The target is NADH dehydrogenase [ubiquinone] 1 alpha subcomplex subunit 2, a small eukaryotic subunit of respiratory complex I, with this sequence: MAAAVRFGQHLKELRIHLCQKSSASKGVRDFIEKYYVDIKKSNQQLPILIRECSGVKPKVYARFEMGKESSVPLSDMNSERVLESINNLAK

We start from this 90-residue minibinder: GERELLFSAPLEVDGEEVTVNVYREDDKLIIEVILPDEEYVFTINASEKNYVIRAREKRIAPGKYAVEIEIGPYIPIEVILDPEALEAAQ

A model of the two together, with the target as the first chain:
């Protein structure tokens, strides 16, 4: 299964949006609880922003070189699919 | 295990009183953000021996504010008080 890896230097920032209460964000909350610290330890120089906002639909954004940005919605995923989605996005 | 208080600070964010508490319980951090009418709790598996913790008001856009919580080099959490500010923060 996809584990936290060291992302390439082309990735400049990750931003993760979630709601602390909605069911749509439960997988993101579980992901942060279970996996976030290990990912950050493997990528200490990478800014990773966890942004909670009431009612927001969960989503992750990756910013790359030259201002290029991609994003993936995370609604209704379990934590393992969230992890996989983030790893794929950050390639 | 026993819940140990690691950090507690009152803040004023965009005119609202906010309290940030961080506890350690076993191999978890519990991060509590208390506003007048609601509270938020983040739970994170973490087992560092020591943490450096800071909480502050952060301006994320003109006239838009968040509570920023940093726990060592690992965990910057932003609680955005206004949904419209999230889009402004980009």
């Amino acid at each position: 299964m996809a584990a936290a890896v060291r992302f390439g230097q082309h990735l400049k920032e990750l931003r993760i949006h979630l709601c602390q209460k909605s069911s749509a964000s439960k997988g993101v909350r579980d992901f942060i609880e279970k996996y976030y610290v290990d990912i950050k330890k493997s990528n200490q120089q990478l800014p990773i922003l966890i942004r909670e906002c009431s009612g927001v639909k969960p989503k992750v954004y990756a910013r790359f070189e030259m201002g290029k940005e991609s994003s993936v919605p995370l609604s209704d995923m379990n934590s393992e699919r969230v992890l996989e989605s983030i790893n794929n996005l950050a390639k | 295990g026993e819940r140990e208080l690691l950090f507690s600070a009152p803040l004023e964010v965009d005119g609202e009183e906010v309290t940030v508490n961080v506890y350690r319980e076993d191999d978890k951090l519990i991060i509590e953000v208390i506003l007048p009418d609601e509270e938020y709790v983040f739970t994170i598996n973490a087992s560092e021996k020591n943490y450096v913790i800071r909480a502050r008001e952060k301006r994320i856009a003109p006239g838009k504010y968040a509570v920023e919580i940093e726990i060592g080099p690992y965990i910057p959490i932003e609680v955005i008080l206004d949904p419209e500010a999230l889009e402004a923060a980009q």

The site has a strand side and a helix side. On the first, the binder's seventh strand pairs with the target strand carrying Ile50, Arg51 and Glu52, while the binder's helix rests near the target's Cys53. On the second, the binder meets the target's Glu33, Tyr36, Lys40 and Lys41. Between them, the binder's fourth strand runs from the target's Gln20 and Glu52 to its Ile32 and Glu33. Every structure and outcome here is a computer prediction, and nothing has been measured.

We begin with Glu70Val, which is predicted to be neutral for binding. Position 70, on the binder's sixth strand, makes no lasting contact with the target as either glutamate or valine, so the lost charge probably goes unnoticed at the interface. We keep the starting design.

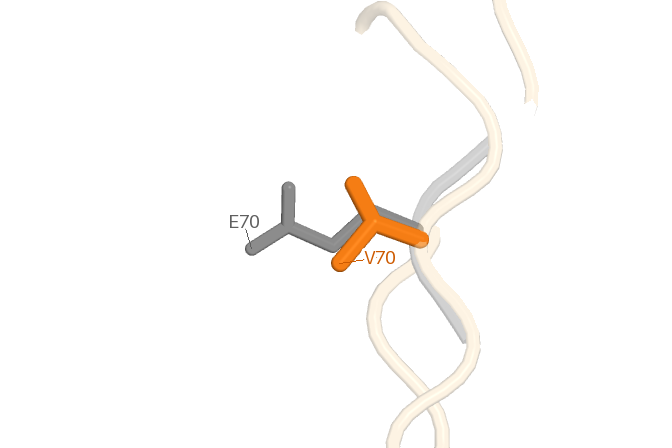
Glu70Val, with no target residue near enough to draw; in the close-ups the old side chain is gray, the new one orange and target residues blue. Each close-up shows one of several predicted models, with close polar atoms joined by dashes; the text follows the consensus of the predictions, so the two can differ.

Computationally, the binder carrying Tyr74Ser does far worse than the best design so far. Tyr74, on the seventh strand, lies against the target's Lys40 and Lys41, and its backbone hydrogen-bonds to the target's Tyr36. With serine, the binder has no reliable predicted placement. An aromatic ring suits the long hydrocarbon stems of lysines, and serine is presumably too small to cover them.

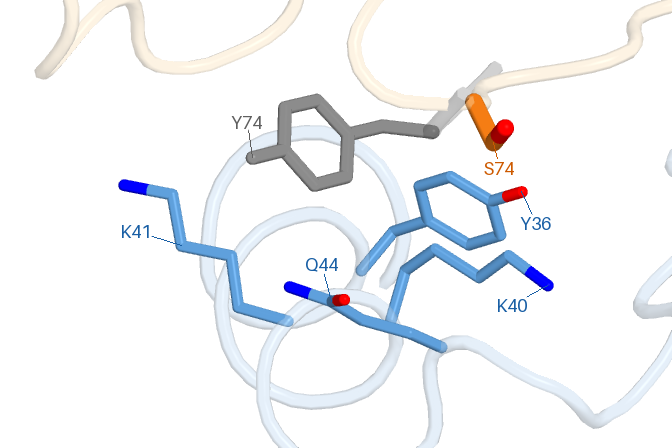
Tyr74Ser, with the target's Tyr36, Lys40, Lys41 and Gln44.

There is reason to expect that Ala89Gln makes binding neither stronger nor weaker. In the binder's helix, Ala89 only grazes the target's Arg51, and glutamine does the same. The binder's Ile80 loses its contact with that arginine, at no evident cost. Alanine stays.

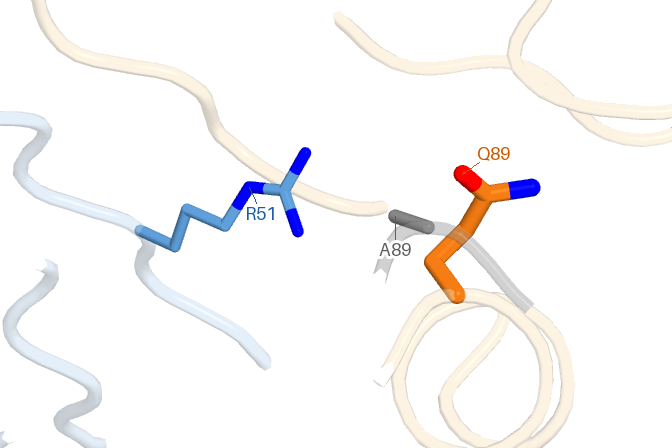
Ala89Gln, with the target's Arg51.

Applied to this binder, Glu48Tyr is predicted to be highly detrimental. Glu48 sits in a loop and forms a salt bridge with the target's Lys41. Tyrosine still leans on that lysine but cannot match its charge. New hydrogen bonds, from the binder's Ser47 to the target's Lys41 and from the binder's Gln90 to the target's Tyr61, fail to compensate. The charge pairing seems to be what matters.

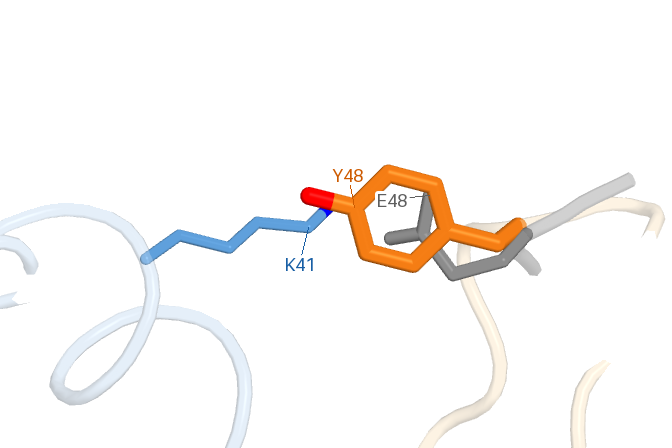
Glu48Tyr, with the target's Lys41.

The candidate carrying Tyr74Lys compares very unfavorably in the computation. In place of the ring on the target's Lys40 and Lys41 we have a flexible, positive side chain, and again no trustworthy pose emerges. Repulsion may contribute, but uncharged serine fared badly too, so the likely common cause is the missing ring.

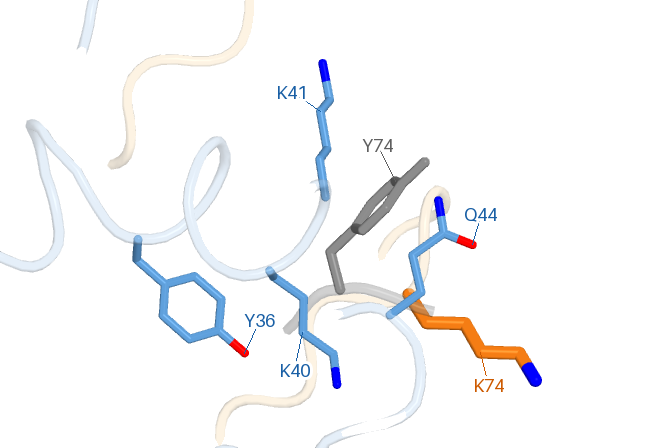
Tyr74Lys, with the target's Tyr36, Lys40, Lys41 and Gln44.

We can expect Ala89Pro to weaken binding. The faint touch on the target's Arg51 disappears, as does the contact between the binder's Ile80 and that arginine. But the latter also vanished with glutamine, without penalty. A more plausible explanation is that proline, with its constrained backbone and no amide hydrogen, disturbs the end of the binder's helix.

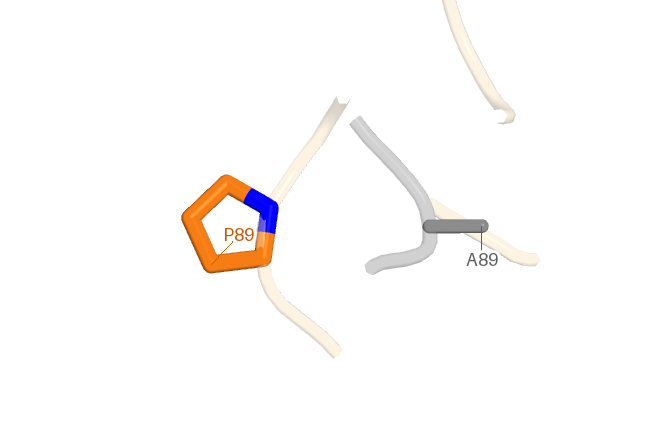
Ala89Pro, with the old binder laid onto the new pose and no target residue near enough to draw.

Ile75Met is predicted to be detrimental to binding. On the seventh strand, Ile75 nestles against the target's Tyr36. Methionine reaches to the target's Lys40 and Pro47 instead, and its backbone hydrogen-bonds to Tyr36. Meanwhile the binder's Tyr74 loses its own bond to Tyr36 and its contact with Lys40, and the binder's Ile44 shifts from the target's Ile32 to Val37. The longer side chain seems to unseat a valuable neighbor.

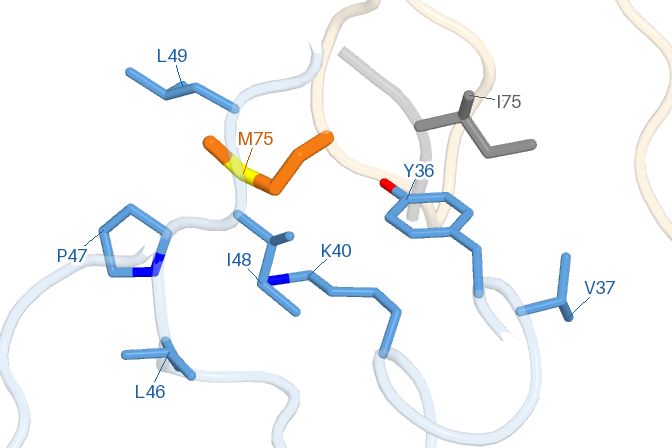
Ile75Met, with target residues including Tyr36, Val37, Lys40 and Pro47.

In the computation, Val79Tyr also binds less favorably than the best design so far. Val79, further along the same strand, hardly reaches the target's Glu52, whereas tyrosine lies against it. So an added contact need not help, and the contacts do not explain this loss.

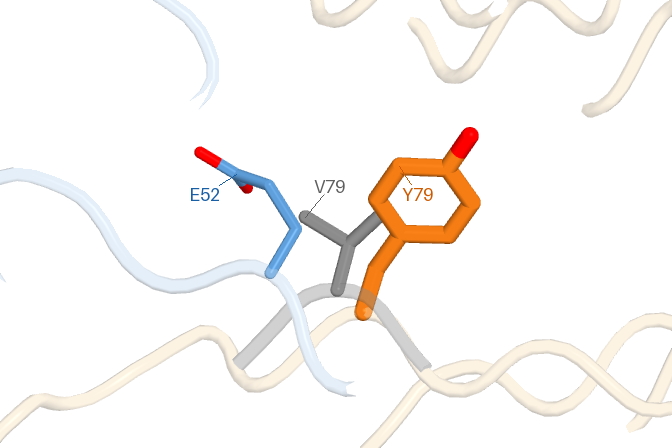
Val79Tyr, with the target's Glu52.

There is reason to expect that Asp82His makes binding much weaker. Asp82, in the loop before the binder's helix, just brushes the target's Cys53, and histidine has no persistent target contact. That difference hardly accounts for so large an effect. Aspartate often caps the start of a helix, so its role may lie within the binder.

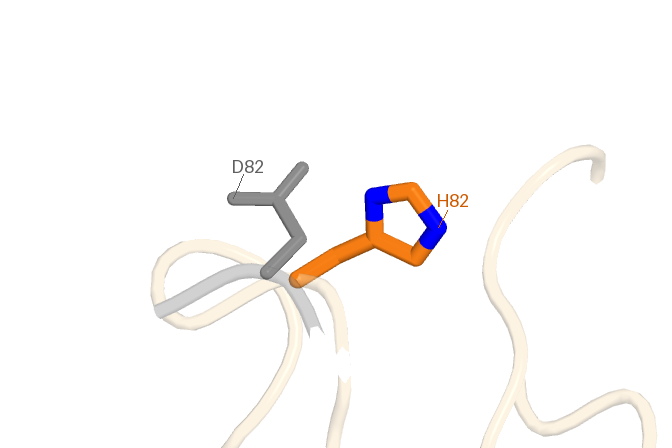
Asp82His, with no target residue near enough to draw.

Ile80Ser is predicted to harm binding. Ile80, on the seventh strand, covers the target's Arg51 and Cys53 while its backbone pairs with the target's Glu52. Serine preserves the backbone bond but gives up the side-chain contacts. Strand pairing here apparently benefits from nonpolar bulk alongside it.

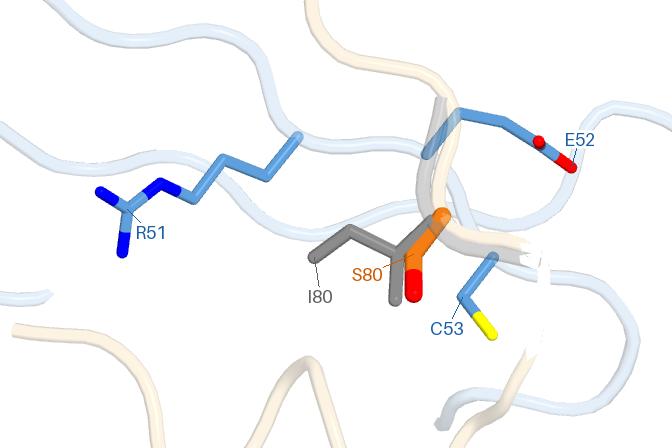
Ile80Ser, with the target's Arg51, Glu52 and Cys53.

Computationally, the binder carrying Ala46Gly falls behind the best design so far. Ala46, in a loop, lightly touches the target's Val37, and glycine loses that touch. The binder's Ile44 gains contacts with the target's Tyr36 and Val37, but these do not rescue it, perhaps because glycine loosens the loop. We are still on the starting design.

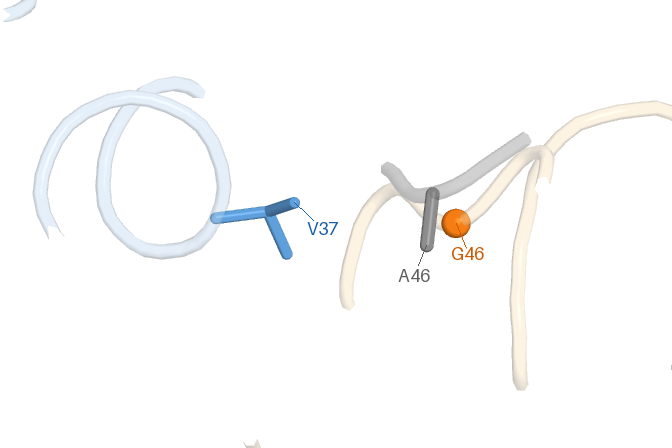
Ala46Gly, with the target's Val37.

We can expect Phe42Asn to strengthen binding. Phe42, on the fourth strand, rests against the target's Gln20 and Glu52, both polar. Asparagine trades that packing for a hydrogen bond to Glu52. The gain comes even though the binder's Val41 loses its backbone bond to Gln20 and the binder's Leu86 leaves the target's Cys53. A carboxylate is probably better served by a hydrogen-bond donor than by a nonpolar ring. This becomes the best design so far.

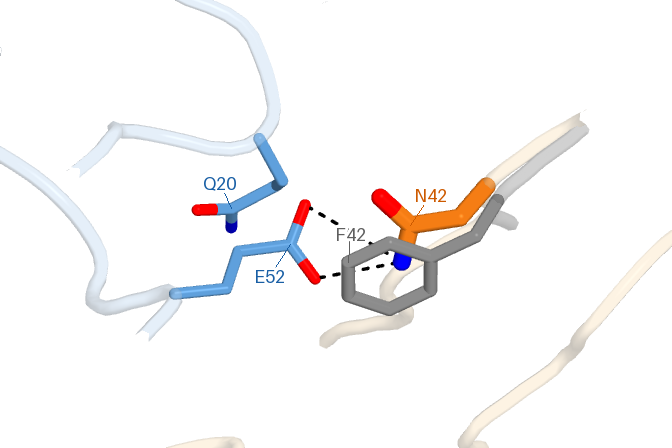
Phe42Asn, with the target's Gln20 and Glu52.

Applied to this new design, Tyr40Glu is predicted to be very damaging to binding. The binder's Tyr40, also on the fourth strand, spreads across the target's Gln20, Glu52 and Cys53. Glutamate keeps only the Gln20 contact and brings its negative charge close to Glu52. Repulsion and lost coverage probably both count, and we keep tyrosine.

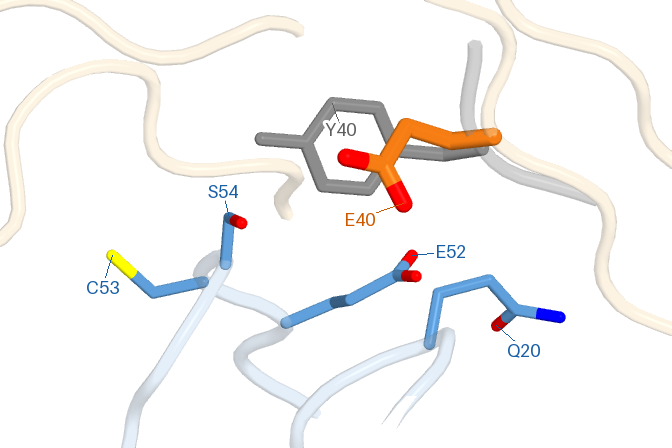
Tyr40Glu, with the target's Gln20, Glu52, Cys53 and Ser54.

In the computation, the candidate with Ile80Phe binds more favorably than the best design so far. Like isoleucine, phenylalanine contacts the target's Arg51 and Cys53 and keeps the backbone bond to Glu52. The binder's Gln90 also comes to lie against the target's His17 and hydrogen-bond to it. Taken with the serine result, this suggests that a broad nonpolar surface suits the arginine and cysteine, though the Gln90 contacts may contribute. We carry Phe42Asn/Ile80Phe forward.

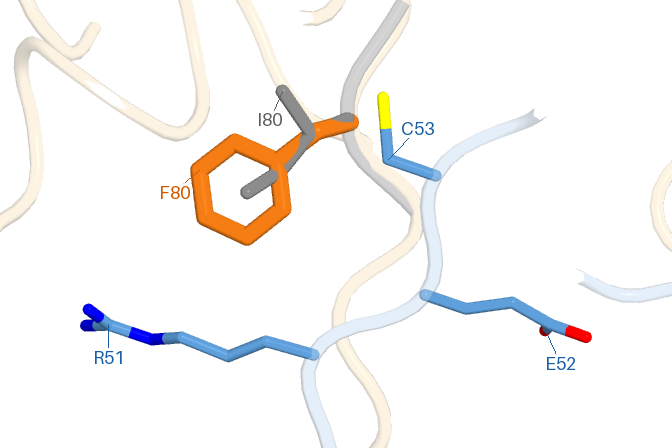
Ile80Phe, with the target's Arg51, Glu52 and Cys53.

There is reason to expect that Tyr40His leaves binding about where it is. Histidine retains tyrosine's contacts with the target's Gln20 and Glu52, and adds a hydrogen bond to Glu52. Elsewhere, the binder's Ile44 gains the target's Val37, while the binder's Tyr74 slips off the target's Lys40. Recalling glutamate, we can infer that this position accepts a polar ring without negative charge. Tyrosine remains.

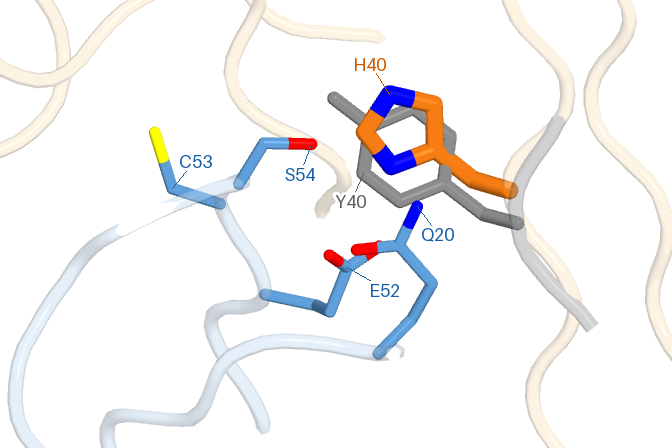
Tyr40His, with the target's Gln20, Glu52, Cys53 and Ser54.

Ala89Gly is predicted to be neutral for binding. In the current design, Ala89 hydrogen-bonds to the target's Arg51 through its backbone, and glycine does likewise, although the binder's Gln90 no longer rests on the target's His17. With glutamine and glycine tolerated and proline disfavored, the backbone here seems to matter more than the side chain. We keep alanine.

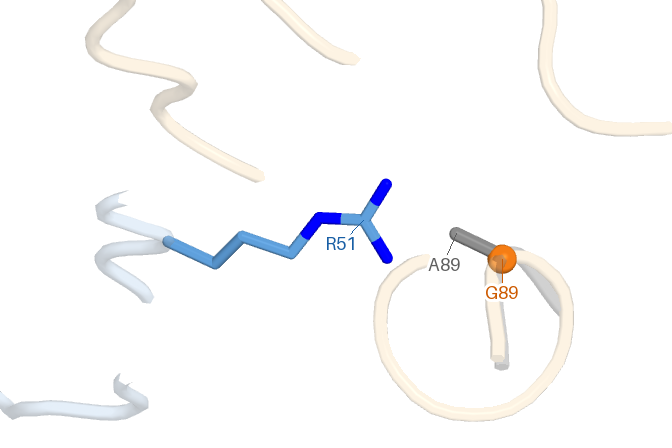
Ala89Gly, with the target's Arg51.

Computationally, the binder carrying Pro76His compares favorably with the best design so far. Pro76, in the seventh strand, only skims the target's Tyr36, Ile48 and Ile50. Histidine lies against the target's Leu49, and its backbone hydrogen-bonds to Tyr36 and to the backbone of Ile50. The binder's Tyr74 also gains contact with the target's Gln44. Replacing proline frees an amide hydrogen, which probably helps extend the strand pairing. With only histidine tried, we cannot separate that from the side chain's contribution. We keep the edit.

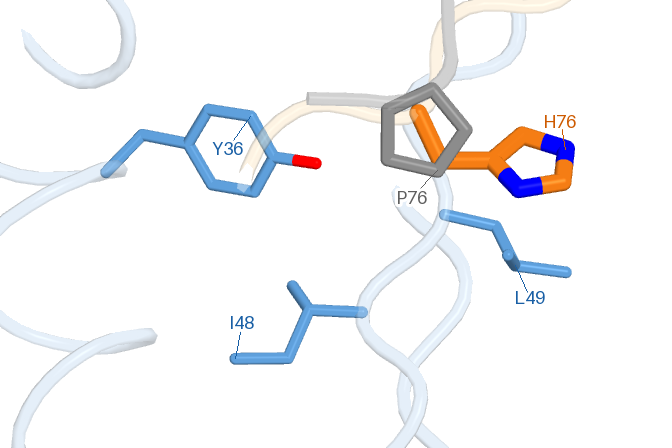
Pro76His, with the target's Tyr36, Ile48 and Leu49.

The best design overall carries Phe42Asn/Pro76His/Ile80Phe. It is predicted to bind far better than the starting design, with a confidently modelled interface, and this is its sequence: GERELLFSAPLEVDGEEVTVNVYREDDKLIIEVILPDEEYVNTINASEKNYVIRAREKRIAPGKYAVEIEIGPYIHIEVFLDPEALEAAQ

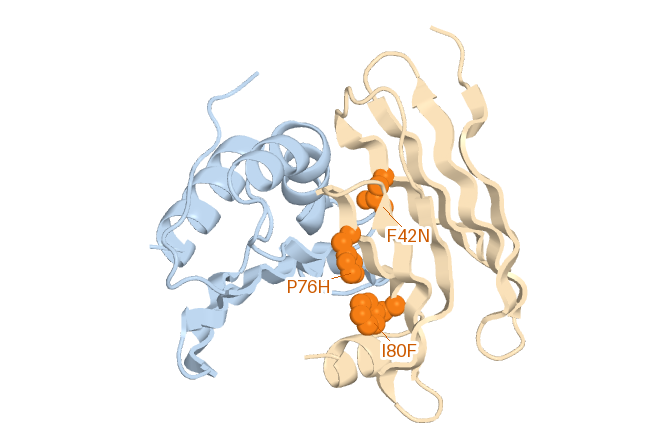
The final complex, with the target pale blue, the binder pale orange and the side chains that differ from the start as orange spheres.

So what does this target want? The predictions favor a binder strand whose backbone pairs with the target's Ile50 and Glu52, here through positions 76, 78 and 80. They favor histidine over proline at 76 and a large nonpolar side chain at 80, with phenylalanine the best tried, covering the target's Arg51 and Cys53. The binder's Glu78 forms a salt bridge with Arg51, and its Lys28 forms another with the target's Glu33, though neither was edited.

On the helix side, the predictions favor tyrosine at binder position 74 against the target's Lys40 and Lys41, isoleucine at 75 against the target's Tyr36, and glutamate at 48 to pair with Lys41. Around the target's Glu52, they favor a small hydrogen-bond donor at binder position 42 and a polar ring, tyrosine or histidine, at 40.

They argue most strongly against losing the ring at 74 or the charge at 48, putting an acid at 40, and swapping Asp82 for histidine. They also disfavor methionine at 75, serine at 80, tyrosine at 79, glycine at 46 and proline at 89. Otherwise, the binder's positions 70 and 89 tolerate the edits tried, with no predicted gain.